Student: The target is a peptidase S24/S26A/S26B/S26C domain-containing protein, with this sequence: MLDSAASRVARGETVRFRPTGNSMVPLIRSRQLVTVAPVDKATLAVGDVVLARVAGTVYLHKVTAIAGERVQIGNNRGRINGWTSRDRIFGRCVEVDEAPFTNPGAR

The starting nanobody, numbered sequentially along its chain, is: EVQLVESGGGLVQPGGSLRLSCVGSGRVFKALAMGWYRQAPGQEPEFLARIRYLGSTEYADSVKGRFTISRDLAKSTVYLQMDYLKPEDTAVYYCNAYFLSGNRNAWGQGTQVTVSS

The predicted pose of the binder on its target:
Amino acid sequence: MLDSAASRVARGETVRFRPTGNSMVPLIRSRQLVTVAPVDKATLAVGDVVLARVAGTVYLHKVTAIAGERVQIGNNRGRINGWTSRDRIFGRCVEVDEAPFTNPGAR
Amino acid sequence: EVQLVESGGGLVQPGGSLRLSCVGSGRVFKALAMGWYRQAPGQEPEFLARIRYLGSTEYADSVKGRFTISRDLAKSTVYLQMDYLKPEDTAVYYCNAYFLSGNRNAWGQGTQVTVSS
Repeated sequence: MLDSAASRVARGETVRFRPTGNSMVPLIRSRQLVTVAPVDKATLAVGDVVLARVAGTVYLHKVTAIAGERVQIGNNRGRINGWTSRDRIFGRCVEVDEAPFTNPGAR
Repeated sequence: EVQLVESGGGLVQPGGSLRLSCVGSGRVFKALAMGWYRQAPGQEPEFLARIRYLGSTEYADSVKGRFTISRDLAKSTVYLQMDYLKPEDTAVYYCNAYFLSGNRNAWGQGTQVTVSS
């Protein structure tokens, strides 16, 4: 449950879990193991994948825009969830299990 | 925005050791993983080792036990210690940083390692 993960990360825990759904493909595939760590909110940037609350709902989605204290959250399929405040950004995705996500090398 | 610079390559005899360094700049601190690949002429790039954001490591079977990846976070530097080198290890060695956003990889320019009698 994303709400439980959000509470734990907000308390300073690093959490690992397997989110479901396809809203973040190909960055994160359904049931791929992810690691979310507490984030220094001053370091947030567009493109970060974050655990955030937008209008009462917790998402593991990406930062699509930043304007001062306001942060816009959206999925990787073009849907915008909305704007929220920096203090509603609980953590940043810092690892994704590479076993189901194949990276054949860049060269 | 991220630049990676490898150093430490050179000529070494079979059985010898080398330590490669990769200094990162810019937003390298956001990388989910940093690691090493190598490419010999006419071959596909080969994954060797990676160290993930939280410190866990992974090695290709071909180098496990001989190569060790490590890092110094204060210097934004990743290392590859290579021991018991064989002629088959001759290649250009590349440092890599992987970023989740956009499935992006940053690569260094490469450093030549030659293992020859």

Tutor: The structures and outcomes here are a model's predictions, plausible but never measured.

Student: Would R52G+S101A be a step backward for this binder?

Tutor: Yes, predicted binding worsens. Beforehand, the binder's CDR2 Arg52 rests against target Glu95, and its CDR3 Ser101 against target Gly47. Afterwards, no reliable pose emerges. Losing arginine's long side chain may be responsible, but this pair cannot show that.

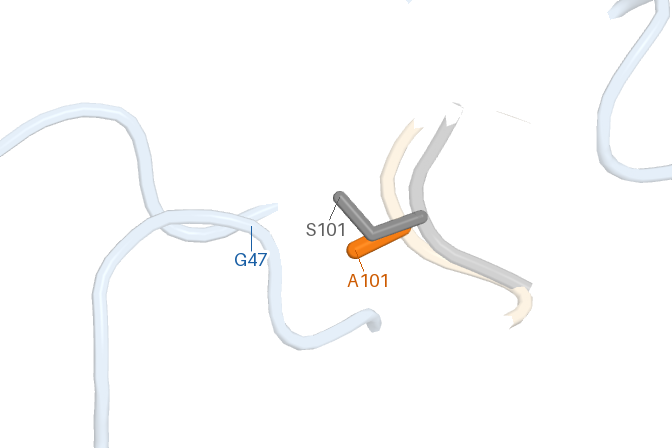
S101A near target Gly47, with the old side chain gray, the new one orange and target residues blue. Each close-up shows one of several predicted models, with close polar atoms joined by dashes; the text follows the consensus of the predictions, so the two can differ.

Student: Is K30H+E58K an upgrade?

Tutor: Yes, a large predicted upgrade, and both edits are kept. In CDR1, Lys30 pairs with target Asp48 but sits near the like-charged target Arg92; histidine packs against that arginine instead. In CDR2, Glu58 lies near target Glu98, whereas lysine makes no lasting contact. The pose shifts, giving binder Arg27 a salt bridge to target Asp48, and binder Arg52 bridges to target Glu95 and Asp97. Relief of repulsion may explain the gain, though neither edit is isolated.

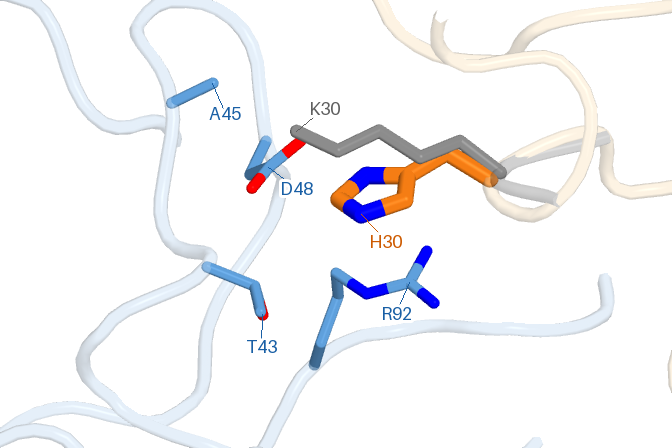
K30H with target Thr43, Ala45, Asp48 and Arg92.

Student: I'm curious whether F29D+S101A is predicted to leave the target bound more firmly than the running best does.

Tutor: Yes, more firmly in the model, so both carry forward. CDR1 position 29 only grazes target Arg92 before and after, and Ala101 rests on target Gly47 as serine does. Binder His30 gains a hydrogen bond to the target's Thr43 backbone. Aspartate may suit the nearby positive charge, but neither edit can be credited alone.

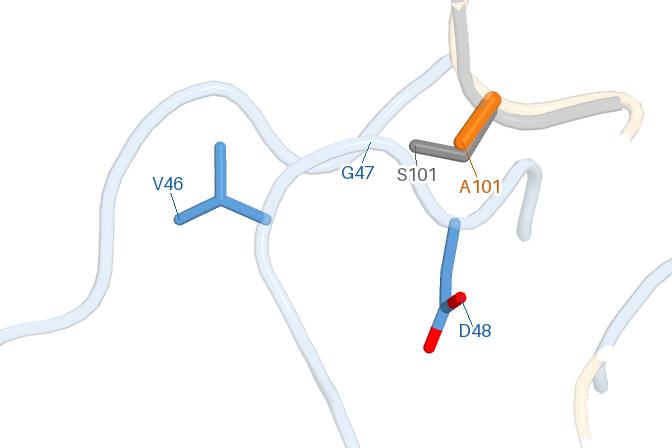
S101A with target Val46, Gly47 and Asp48.

Student: Is the L32G+A101S variant predicted to bind less well than the running best?

Tutor: Yes, much weaker binding is predicted, with no dependable pose. The binder's CDR1 Leu32 lies across Val94, Glu95 and Val96 on a target strand, and glycine has no side chain to cover them. That seems likelier to matter than restoring Ser101, which earlier designs accommodate.

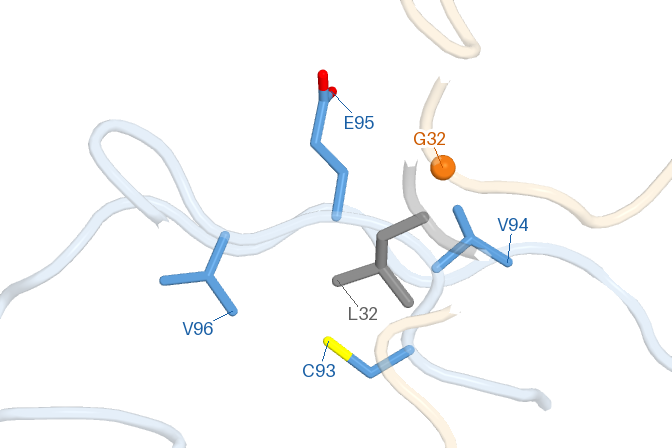
L32G with target Cys93, Val94, Glu95 and Val96.

Student: How would you characterise the impact of R52T on the bound state?

Tutor: It is strongly destabilised in the prediction. Threonine still touches target Glu95, but loses arginine's salt bridges to Glu95 and Asp97. The pose shifts, and binder Tyr53 loses its backbone hydrogen bond to Glu95. This acidic patch appears to need a long, positive side chain.

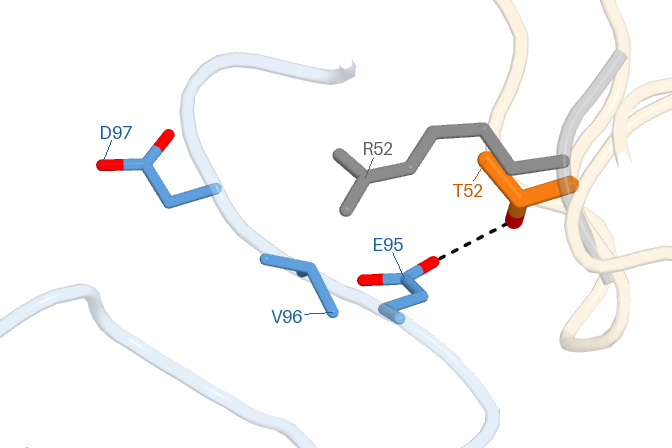
R52T with target Glu95, Val96 and Asp97.

Student: What consequence does Y98F have for binding?

Tutor: Predicted binding becomes stronger, and Phe98 joins the running best. In CDR3, tyrosine packs against target Arg107, while phenylalanine, lacking the hydroxyl, has no persistent target contact. Binder Arg52 also no longer sits near target Arg16, which may ease repulsion, but the contacts leave the gain largely unexplained.

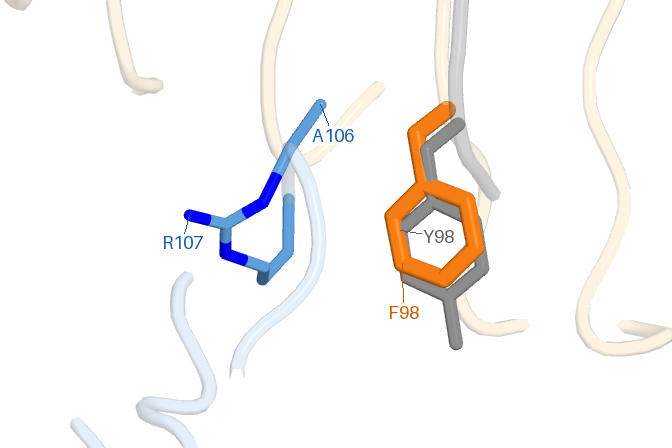
Y98F with target Ala106 and Arg107.

Student: Would A33G+A101Y be a step backward?

Tutor: Yes, a long step backward in predicted binding. Glycine gives up CDR1 Ala33's faint contact with target Arg107. Tyr101 reaches beyond target Gly47 to Leu27 and Lys62, hydrogen-bonding to the lysine. However, binder Leu32 loses target Glu95 and Val96, and binder Asn103 loses Leu27. The bulky ring may be displacing more valuable packing.

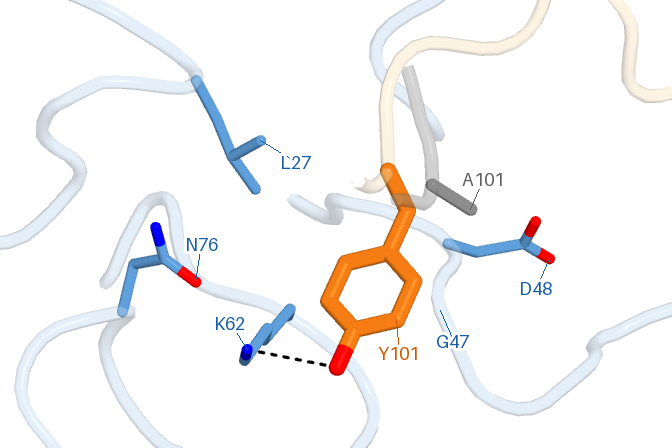
A101Y with target Leu27, Gly47, Asp48, Lys62 and Asn76.

Student: Is R27M an upgrade?

Tutor: No, more of a predicted sidegrade, so Arg27 stays. By now this CDR1 arginine only brushes target Ala45, and methionine packs against it. Binder Asn103 gains a hydrogen bond to the target's Pro26 backbone, while binder Arg52 loses one to the Val96 backbone. These changes may cancel.

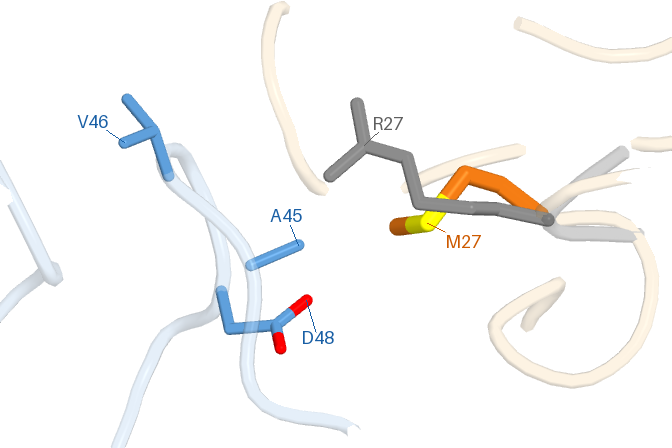
R27M with target Ala45, Val46 and Asp48.

Student: Is Y53R+N103M expected to leave the target bound more firmly than the running best does?

Tutor: No, far less firmly by prediction, and without a trustworthy pose. In CDR2, Tyr53 packs on target Val94 and Glu95 and hydrogen-bonds to Arg92; in CDR3, Asn103 touches target Leu27. An arginine beside Arg92 could be repelled, though the methionine may also contribute.

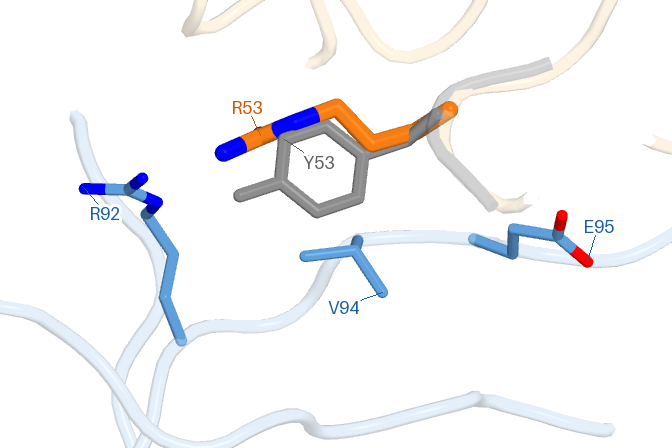
Y53R with target Arg92, Val94 and Glu95.

Student: Would the L54F variant be expected to bind less well?

Tutor: Yes, far weaker binding is expected. CDR2 Leu54 packs on target Glu95 and forms a backbone hydrogen bond with it. With phenylalanine the binder docks differently, placing the ring on target Leu27, Ile28, Val49, Cys93 and Val96. Binder Leu100 normally covers much of that hydrophobic patch, so the ring may be drawing the binder into a poorer arrangement.

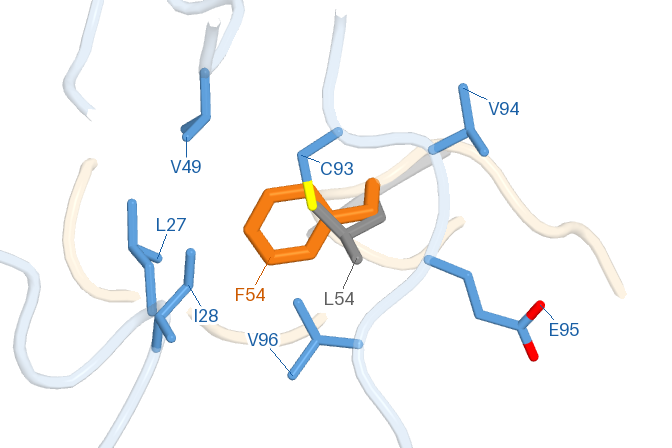
L54F, with the old binder overlaid on the new pose, near target Leu27, Ile28, Val49 and Cys93 to Val96.

Student: How would you characterise the impact of A33G+N105Y on the bound state?

Tutor: It is essentially unaltered in the model, and neither edit is kept. Position 33 loses its light touch on target Arg107, while CDR3 position 105, previously without a stable contact, gains a faint one there. Both seem peripheral, which points toward Tyr101 as the trouble in the earlier A33G pairing.

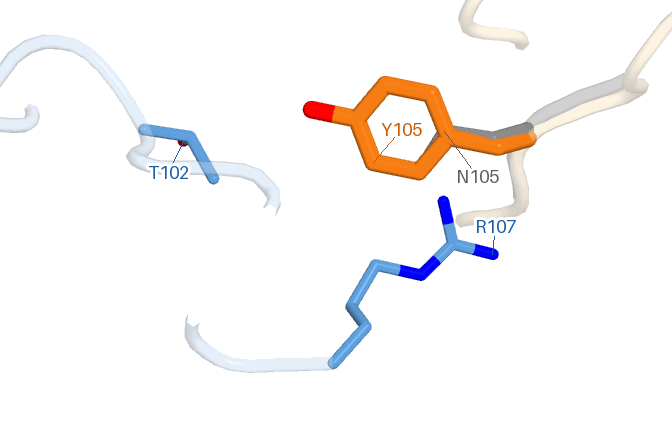
N105Y with target Thr102 and Arg107.

Student: What consequence does L54Y have for binding?

Tutor: Predicted binding becomes much weaker. Tyrosine keeps leucine's contacts with target Glu95, adds packing on Thr14, Thr35 and Val94, and hydrogen-bonds to Thr14. Those contacts don't explain the loss, but both aromatic replacements fare badly, suggesting that this position prefers leucine's smaller shape.

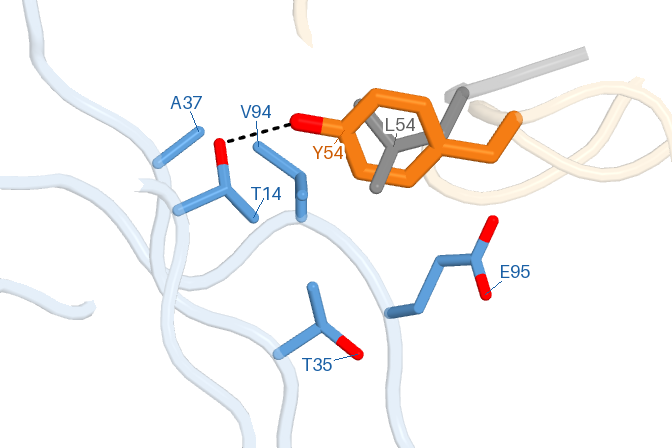
L54Y with target Thr14, Thr35, Ala37, Val94 and Glu95.

Student: Would L32G+G102L be a step backward?

Tutor: Yes, modelled binding worsens sharply, and no convincing pose remains. CDR3 Gly102 has no regular target contact to lose, although leucine could constrain its loop. Removing Leu32's packing on the target strand is common to this round and L32G+A101S, making it the likelier cause.

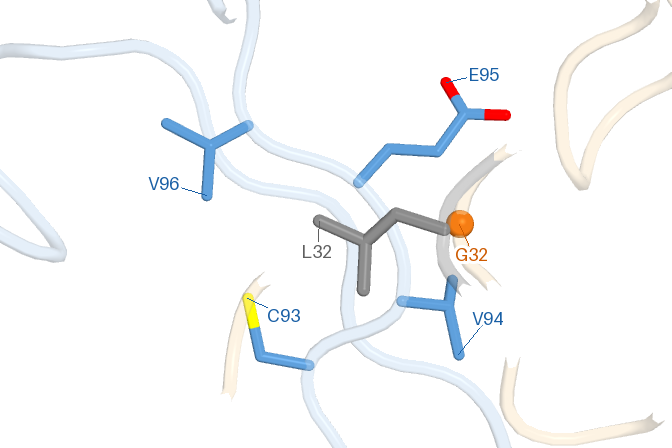
L32G beside target Cys93 to Val96.

Student: Is R52N an upgrade?

Tutor: No, a steep predicted downgrade, with the pose left uncertain. Arginine bridges to target Glu95 and Asp97 and hydrogen-bonds to the Val96 backbone. Asparagine is polar but short and neutral, so, as with threonine, reach and charge are probably what is missing.

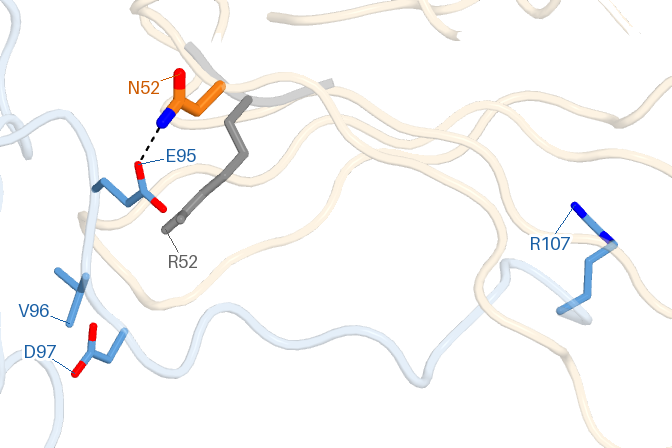
R52N with target Glu95, Val96, Asp97 and Arg107.

Student: I'm curious whether H30L+L32F is predicted to hold the target more firmly than the running best does.

Tutor: No, much less firmly in the prediction. Leu30 still packs on target Arg92 but cannot make histidine's hydrogen bonds to Asp48 and the Thr43 backbone. Phe32 extends leucine's contacts to target Cys93, while binder Leu100 loses that residue and binder Arg52 loses its bridge to Glu95. Lost hydrogen bonds, crowding or both could be responsible.

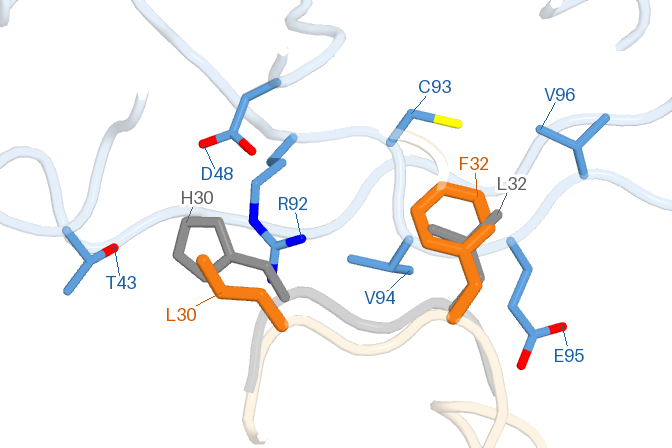
H30L+L32F with target Thr43, Asp48 and Arg92 to Val96.

Student: Is the L32K+L54F variant predicted to bind less well?

Tutor: Yes, much weaker binding is predicted, in a different pose. Lys32 abandons the target strand for a salt bridge with Glu98 and hydrogen bonds to the Pro26 and Leu27 backbone. Phe54 leaves target Glu95 for the hydrophobic patch, as it does alone, and the lysine's new partners apparently cannot compensate.

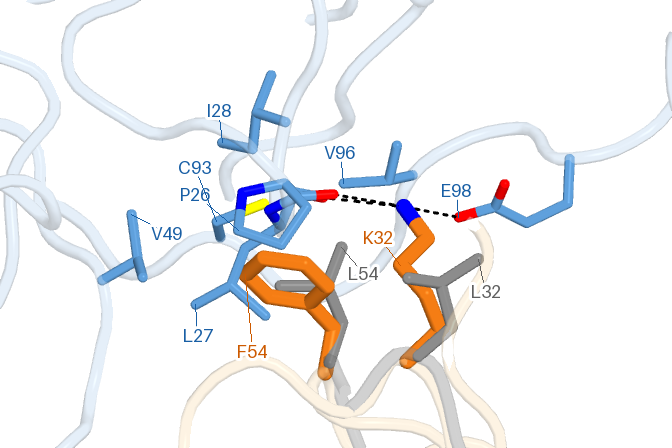
L32K+L54F, with the old binder overlaid on the new pose, near target Pro26, Leu27, Ile28, Val49, Cys93, Val96 and Glu98.

Student: Which design is best overall?

Tutor: The one carrying F29D+K30H+E58K+Y98F+S101A. It is predicted to bind far better than the start, with moderate confidence in its interface: EVQLVESGGGLVQPGGSLRLSCVGSGRVDHALAMGWYRQAPGQEPEFLARIRYLGSTKYADSVKGRFTISRDLAKSTVYLQMDYLKPEDTAVYYCNAFFLAGNRNAWGQGTQVTVSS

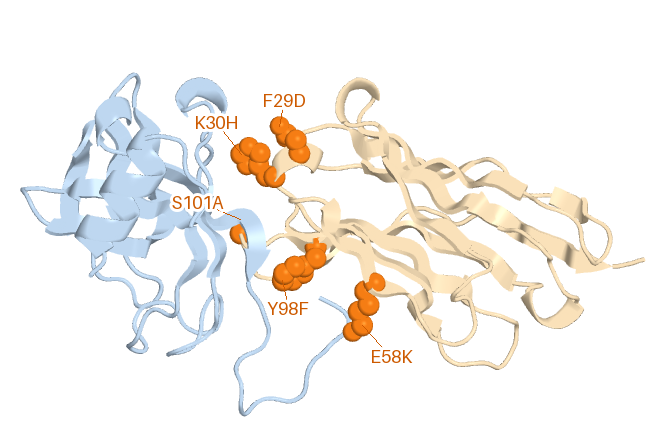
The final complex, with the target pale blue, the binder pale orange and side chains that differ from the start as orange spheres.

Student: What does this target want from a binder?

Tutor: The predictions favor a grip centred on the target's Arg92 to Val96 strand. Binder Leu32 covers it with a medium hydrophobic side chain, while Tyr53 and Leu54 add packing and backbone hydrogen bonds to Glu95. Binder Arg52 supplies the long, positive side chain for target Glu95 and Asp97, and His30 offers hydrogen bonds to Thr43 and Asp48. In CDR3, the favored design has Leu100 on the hydrophobic patch, small Ala101 against target Gly47, and phenylalanine at 98.

The predictions argue against short, neutral residues at binder position 52 and aromatic rings at 54. Less certainly, since those edits come in pairs, they disfavor replacing Leu32, adding bulk at 101 and placing like charges near target Arg92 or Glu98.